Q: The target is a thioredoxin family protein from Prevotellaceae: MENKEKKGFWASLFSTKSNKCSCSAGYTVPAEKESTVVPVVDASKVKEIKVLGPGCAKCKSTYAVVENVVKNSGLGITVTKVDDIGEIMRYNIMSTPAIVINETVVMKGYVPSEAEVRNLLGL
The starting minibinder is: SRFAAVFERVANEDDLLYEFRYQAYDILDKKGLSIKDLKDKKKLELAGRAAVRKLLPDYISEEDEEFEDVVIQMQMLFYKVMMKYN

Structure prediction before any mutation:
């Protein structure tokens, strides 16, 4: 119950892949690098995009990118900023910024480009 | 990033979150805060920042560009402890 046990807690978490002899390194079947943006549906049916983030620089940048894409699209899509951590946690995420379209988290953990936001909207 | 995966595990595995809870309470106690103070945005940030400095000094420093992102993730983890156990 000392500080050493606290360090053991985090150390075990950060020492992933503790499989032994990795002579056959990469024997895992790499399933996943969610490789990019997953396009979402028809932009003409989107009514609201939520940008989740507690007001950090990345969250502000993401909001600006999304708002610019929506403005340039000419579609009547509402861009909503969600900056309260309690509300953000309702989407069960641990990374911000995040983008929600039709109540689905479509991106999290980085600032997207305008091209990526267009792809999320199917533009 | 390796931080996002770690924080997601702690947040979503009940045994890990339960053990983290004791660390969170220790941080709060040393700051003179209670778990209910975490509804205040500034106090939540204070707790999260203190926790990153105290618990993760071997993994990140205040000079890393990712530091502020990790502070936010720690705040989210503290908030989850508050909601789950209180």
């Amino acid at each position: 119950m000392e500080n050493k046990e606290k360090k053991g807690f985090w150390a075990s978490l950060f020492s992933t892949k503790s499989n032994k002899c990795s002579c056959s390194a990469g024997y895992t079947v790499p399933a996943e690098k969610e490789s990019t943006v997953v396009p979402v549906v028809d932009a003409s049916k989107v009514k609201e995009i939520k940008v989740l983030g507690p007001g950090c620089a990345k969250c502000k940048s993401t909001y600006a990118v999304v708002e610019n894409v929506v403005k340039n699209s000419g579609l009547g899509i509402t861009v909503t900023k969600v900056d309260d951590i309690g509300e953000i946690m309702r989407y069960n995420i641990m990374s911000t910024p995040a983008i929600v379209i039709n109540e689905t988290v479509v991106m999290k953990g980085y600032v997207p480009s305008e091209a990526e936001v267009r792809n999320l909207l199917g533009l | 990033s390796r931080f996002a995966a770690v924080f997601e595990r702690v947040a979503n595995e009940d045994d890990l979150l339960y053990e983290f809870r004791y660390q969170a309470y220790d941080i709060l106690d040393k700051k003179g805060l209670s778990i209910k103070d975490l509804k205040d945005k500034k106090k939540l940030e204070l707790a999260g920042r203190a926790a990153v400095r105290k618990l993760l000094p071997d993994y990140i420093s205040e000079e890393d560009e990712e530091f502020e992102d990790v502070v936010i993730q720690m705040q989210m983890l503290f908030y989850k402890v508050m909601m789950k156990y209180n």
Where do they meet?

A: Mainly at two greasy target patches: a helix bearing Phe9, Trp10, Leu13 and Phe14, with Lys6 alongside, and a surface around Ile85, Met89 and Met94. Every structure and outcome here comes from computation rather than measurement.

Q: Take binder swaps Arg2 to Lys, Ala4 to Pro, Ile60 to Val and Met76 to Leu. Arg2 touches target Phe14, Ala4 grazes Ser95, Ile60 has no partner, and Met76 contacts Ile85, Met89 and Met94. Does this variant lose affinity?

A: No, it gains predicted affinity and becomes the incumbent. Lys2 adds a hydrogen bond to target Phe14's backbone, and Leu76 keeps methionine's partners. No single swap can claim the gain.

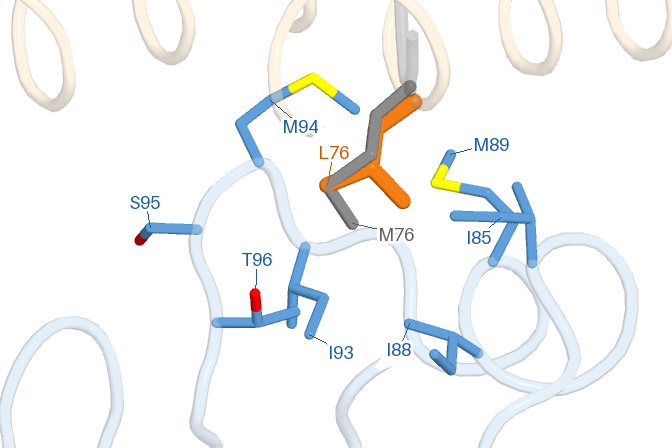
Met76 to Leu near target Ile85, Met89 and Met94, with the old side chain gray, the new orange and target residues blue. Dashes in these pictures mark polar contacts in a single prediction; only those that persist from model to model count as bonds in the text.

Q: Binder Lys54 has no steady partner, and Gln75 brushes target Ile85. With Lys54 to Glu and Gln75 to Lys, would binding strengthen?

A: Yes, in the model, so both carry forward. Glu54 forms a salt bridge with target Lys6, while Lys75 finds no steady contact. Removing positive charge near Lys6 may help, though the swaps come together.

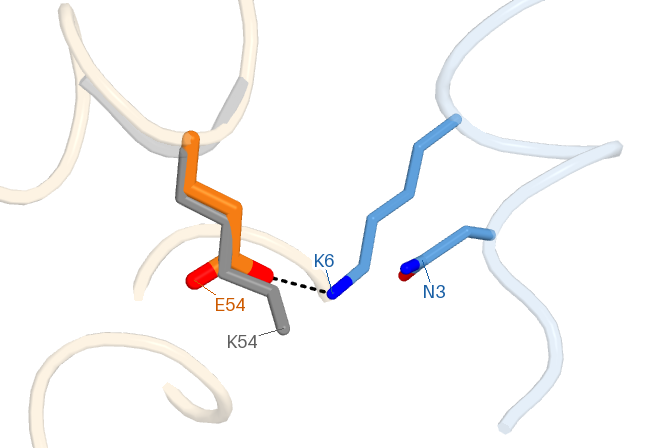
Lys54 to Glu near target Asn3 and Lys6.

Q: Binder Leu44 rests on target Ile85. Should I expect Leu44 to Gln to leave binding intact?

A: Yes, predicted binding holds, and the incumbent stays. Glutamine still reaches Ile85, suggesting this spot tolerates a neutral polar group.

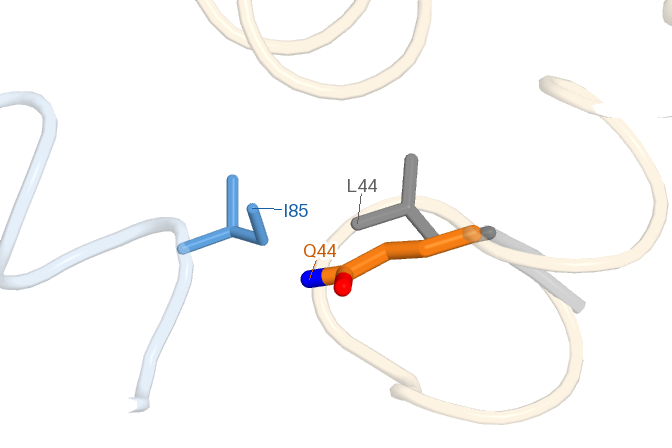
Leu44 to Gln beside target Ile85.

Q: Binder Leu76 nestles among target Ile85, Met89 and Met94. What's the verdict on Leu76 to Gln?

A: Unfavourable, with much weaker predicted binding. Glutamine hydrogen-bonds to target Ile93's backbone but loses Ile85. That bond probably cannot repay burying an amide among greasy side chains.

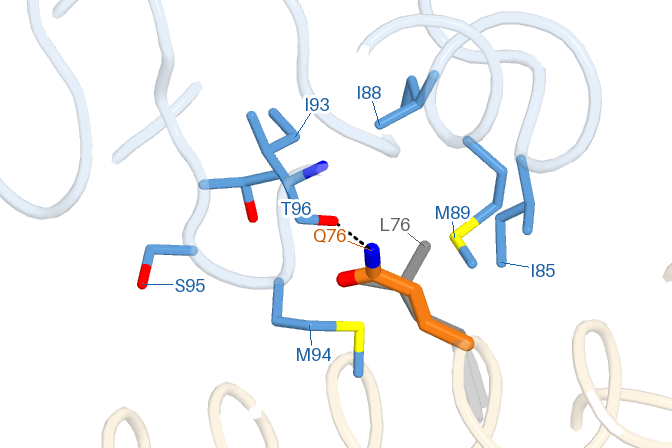
Leu76 to Gln among target Ile85, Met89, Ile93 and Met94.

Q: Next, Arg9 to Trp, Phe20 to Leu, Glu54 to Gln and Leu76 to Ile. The originals respectively graze target Leu13 and Thr16, touch Phe9 and Trp10, pair with Lys6, and fill the Met89 patch. Is affinity lost?

A: Yes, heavily, by prediction, and no reliable complex emerges. Reshaping side chains on both greasy patches may be responsible.

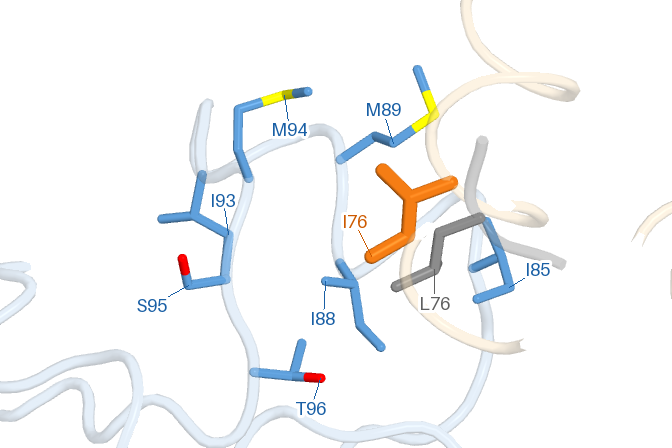
Leu76 to Ile near target Ile85, Met89 and Met94.

Q: Binder Gln23 hydrogen-bonds to target Trp10, Lys41 is free, Leu55 touches Lys6 and Trp10, and Leu77 touches Met94. Would Gln23 to Val, Lys41 to Arg, Leu55 to Phe and Leu77 to Val strengthen binding?

A: No, it is predicted to weaken sharply, leaving the binder's placement uncertain. Valine cannot make Gln23's hydrogen bond, one possible cause among several.

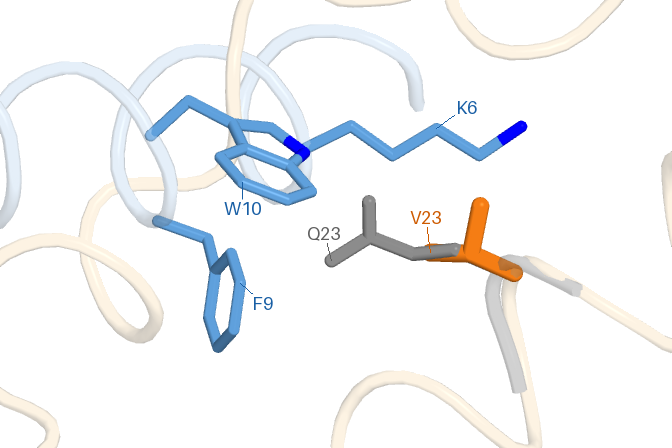
Gln23 to Val, overlaid on the earlier pose, near target Lys6, Phe9 and Trp10.

Q: Consider Phe3 to Arg, Arg9 to Gln, Ala11 to Leu and Leu16 to Ala. The originals respectively meet target Phe14, Leu13 (barely), Met94 and Phe9. Should I expect a change?

A: Yes, much for the worse, with no dependable pose predicted. Stripping greasy cover from the target helix could contribute, as could extra bulk against Met94.

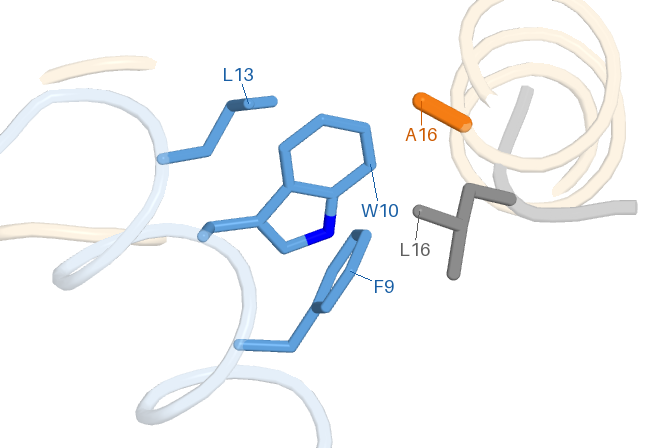
Leu16 to Ala near target Phe9, Trp10 and Leu13.

Q: Binder Glu54 pairs with target Lys6. What's the verdict on Glu54 to Leu?

A: Neutral: predicted binding is about unchanged, so Glu54 stays. Leucine has no steady partner, so the salt bridge looks dispensable. The earlier gain may owe more to removing Lys54, or to the swap at 75.

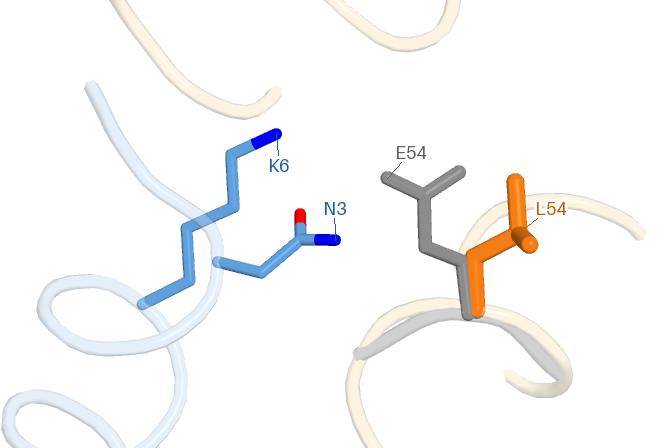
Glu54 to Leu near target Asn3 and Lys6.

Q: Binder Gln73 hydrogen-bonds to target Met94's backbone. Does Gln73 to Arg lose affinity?

A: No, computed affinity rises, making this the incumbent. Arginine keeps that bond and adds one to target Ser95, plausibly through its longer reach and extra donors.

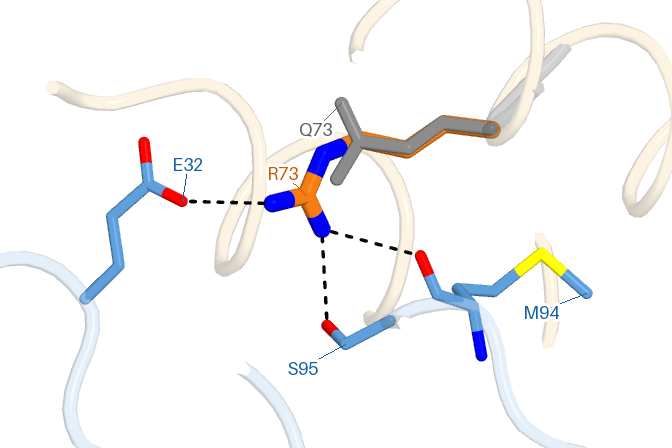
Gln73 to Arg near target Glu32, Met94 and Ser95.

Q: Binder Lys2 holds target Phe14, Glu66 is free, Leu76 fills the Met89 patch, and Leu77 touches Met94. Would Lys2 to Arg, Glu66 to Lys, Leu76 to Arg and Leu77 to Asn strengthen binding?

A: No, predicted binding falls steeply, without a trustworthy pose. Charge at 76 is a suspect, since even glutamine fares badly there.

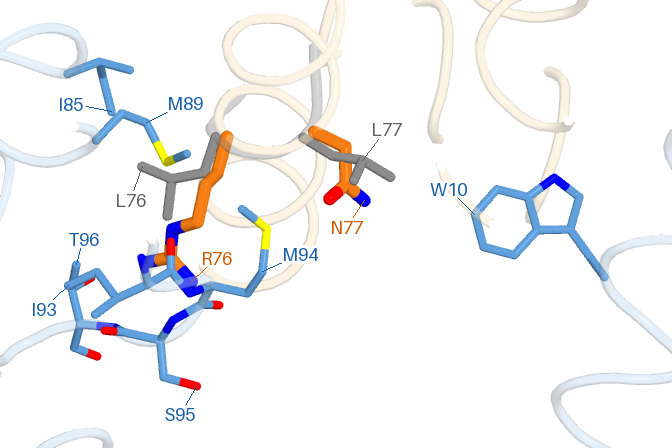
Leu76 to Arg and Leu77 to Asn, overlaid on the earlier pose, near target Ile85, Met89 and Met94.

Q: Binder Val10 sits against target Phe9, Trp10 and Leu13. Should I expect Val10 to Phe to leave binding intact?

A: No, expect a large decline, with no convincing complex modelled. The ring is probably too big for this snug space.

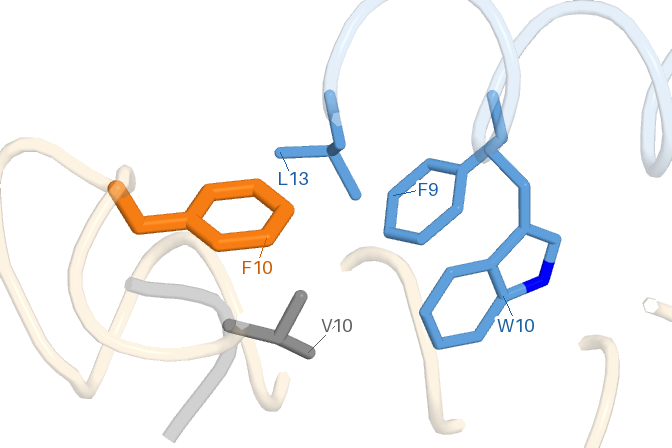
Val10 to Phe, overlaid on the earlier pose, beside target Phe9, Trp10 and Leu13.

Q: Binder Ala24 has no partner, and Asp26 forms a salt bridge with target Lys6. What's the verdict on Ala24 to Val with Asp26 to Tyr?

A: Strongly unfavourable in the prediction. Neither newcomer holds the target, and binder Leu16 and Gln23 lose target Phe9. The missing bridge may matter, or valine may disturb the binder's own packing.

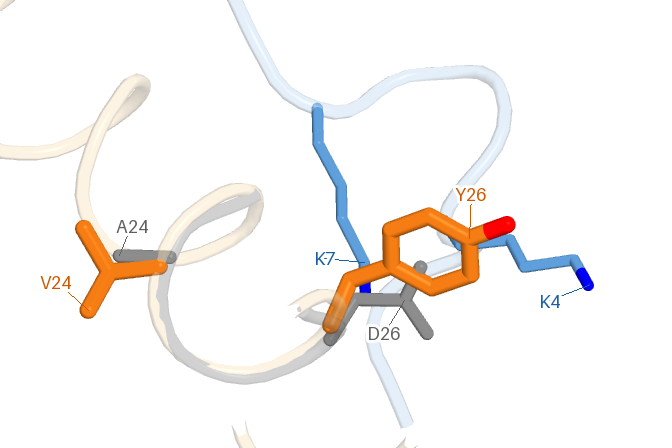
Asp26 to Tyr and Ala24 to Val, with the old binder overlaid on the new pose, near target Lys4 and Lys7.

Q: Now Ser1 to Phe, Glu8 to Lys, Leu44 to Asp and Leu77 to Lys. Ser1 is free, while the others respectively meet target Lys108, Ile85 and Met94. Is affinity lost?

A: Yes, the predicted loss is large and the pose unresolved. Likely, a salt bridge turns repulsive while charges land on greasy surfaces.

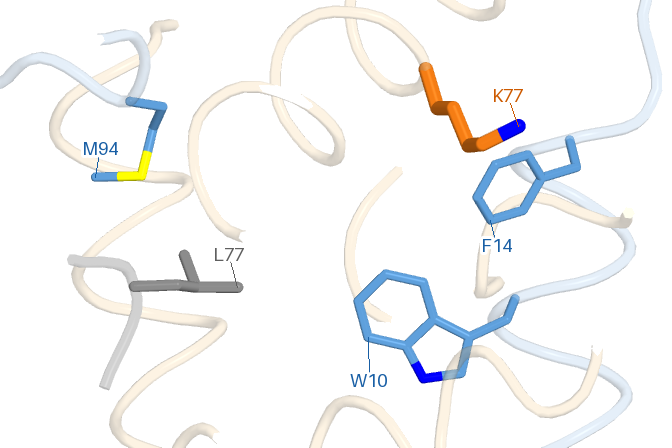
Leu77 to Lys, overlaid on the earlier pose, near target Trp10, Phe14 and Met94.

Q: Binder Tyr22 touches target Met1, and Glu63 has no partner. Would Tyr22 to Asp with Glu63 to Asp strengthen binding?

A: No, modelled binding stays about level, and the incumbent remains. Neither aspartate engages the target, so the Met1 contact seems expendable.

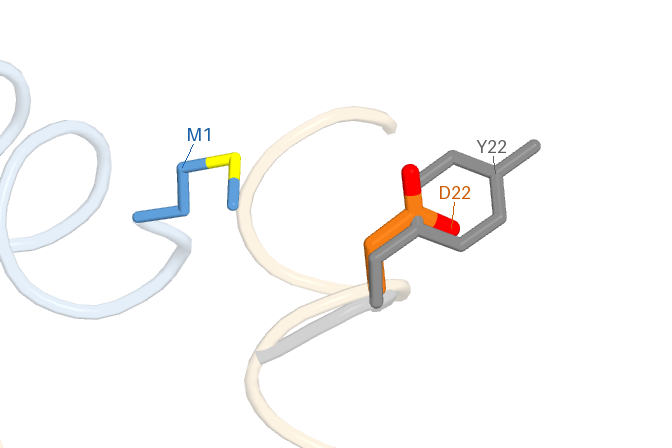
Tyr22 to Asp near target Met1.

Q: Consider Val10 to Ile, Glu13 to Asp, Glu65 to Asp and Ile72 to Ala. Val10 meets the target's Trp10 helix, both glutamates are free, and Ile72 touches Pro54 and Cys56. Should I expect a change?

A: Yes, a large predicted change for the worse. Ile10 keeps valine's partners, but Ala72 only skims target Pro54, and binder Glu8 loses target Lys108. Lost packing at 72 may contribute, though nothing isolates it.

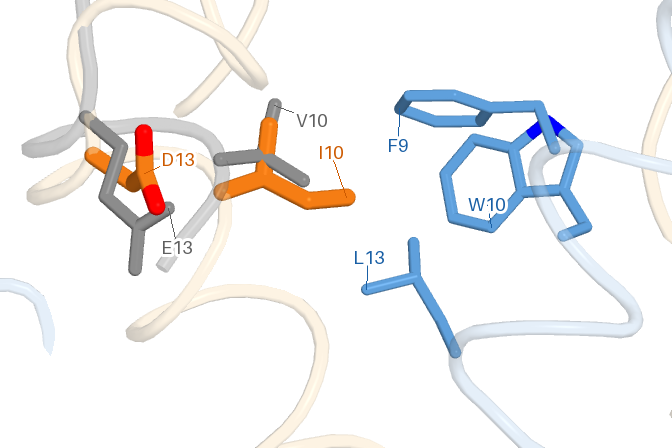
Val10 to Ile and Glu13 to Asp, with target Phe9, Trp10 and Leu13.

Q: Binder Glu66 has no steady partner. What's the verdict on Glu66 to His?

A: Neutral by prediction, and not kept. Histidine also makes no lasting contact, which probably explains the tolerance.

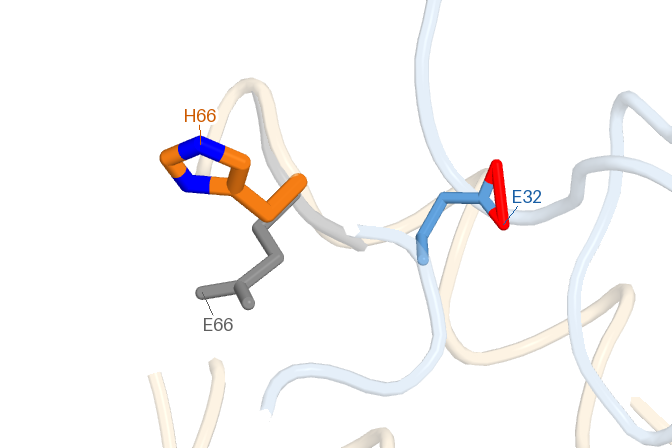
Glu66 to His near target Glu32.

Q: Binder Ala11 touches target Met94, and Asp26 pairs with Lys6. Does Ala11 to Leu with Asp26 to Met lose affinity?

A: Yes, drastically in the model, which cannot settle on a pose. Crowding at Met94 or losing the bridge could explain it. Both positions also figure in earlier setbacks, but never alone.

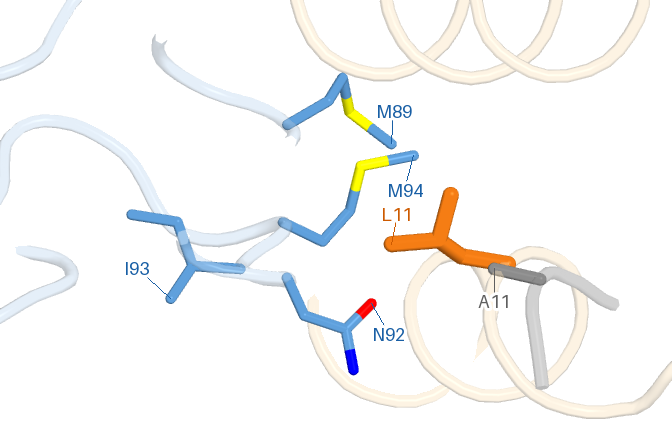
Ala11 to Leu near target Met89, Asn92, Ile93 and Met94.

Q: Binder Lys80 lies along target Met89 and Met94 and hydrogen-bonds to Asn92. Would Lys80 to Asn strengthen binding?

A: No, it is predicted to weaken greatly. Asparagine retains only Met89, apparently being too short to match lysine's greasy stem and polar tip.

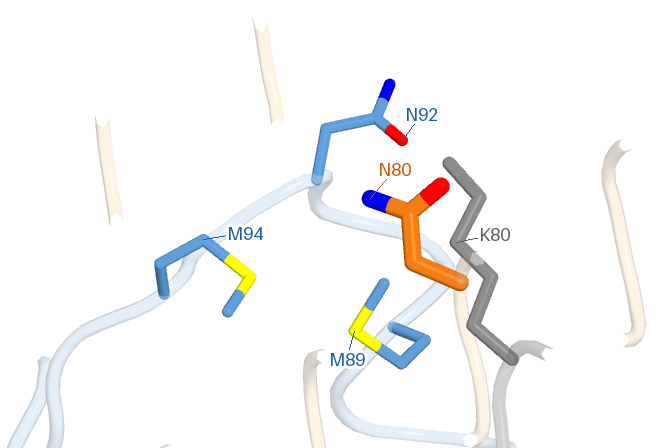
Lys80 to Asn beside target Met89, Asn92 and Met94.

Q: Take Leu44 to Val, Leu56 to Trp, Leu77 to Ile and Tyr79 to Arg. The originals respectively touch target Ile85, Trp10 and Phe14, Met94, and the stretch from Ile85 to Met89. Should I expect binding to hold?

A: No, expect far weaker binding, with no credible pose computed. Both patches are disturbed together, so the cause stays open.

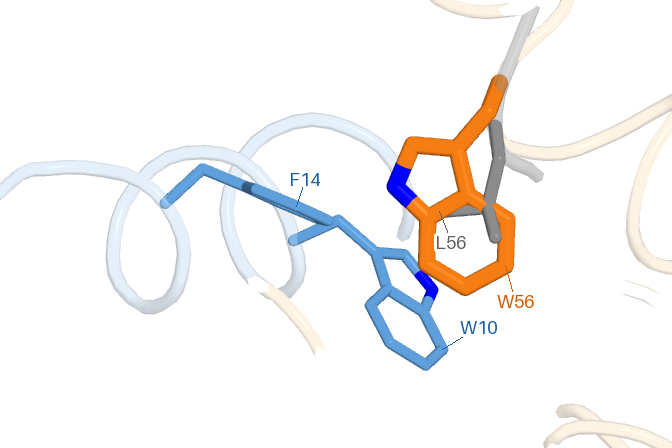
Leu56 to Trp, overlaid on the earlier pose, beside target Trp10 and Phe14.

Q: Which design comes out best?

A: The incumbent carrying Lys2, Pro4, Glu54, Val60, Arg73, Lys75 and Leu76. It has a confidently modelled interface and is predicted to bind far better than the start.
Its sequence is: SKFPAVFERVANEDDLLYEFRYQAYDILDKKGLSIKDLKDKKKLELAGRAAVRELLPDYVSEEDEEFEDVVIRMKLLFYKVMMKYN

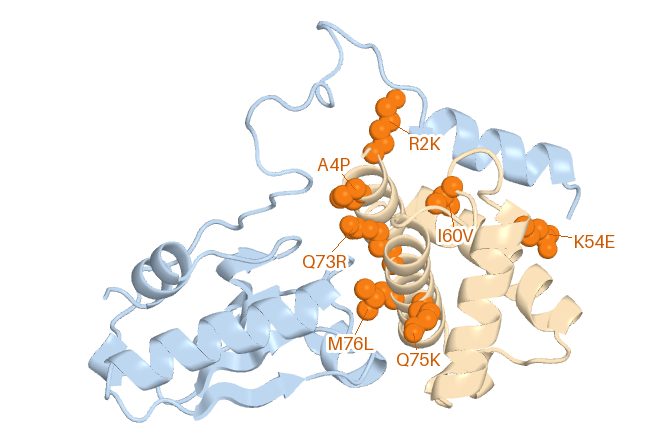
The final complex, with the target pale blue, the binder pale orange and side chains that differ from the start as orange spheres.

Q: What does this target want from a binder?

A: The predictions favor closely fitted greasy side chains on both patches: compact Val10 against the target's Trp10 helix, and Leu76 among its Ile85, Met89 and Met94. At the rim they favor long side chains that donate hydrogen bonds, with binder Arg73 reaching target Met94 and Ser95, and binder Lys80 reaching target Asn92.

Evidence from combined swaps more tentatively supports keeping the binder's small Ala11, acidic Asp26, and greasy Ile72 and Leu77. Binder positions 22, 44, 54, 63 and 66 tolerate at least some change. The predictions argue against a bulky ring at 10, a polar group at 76 and a short side chain at 80.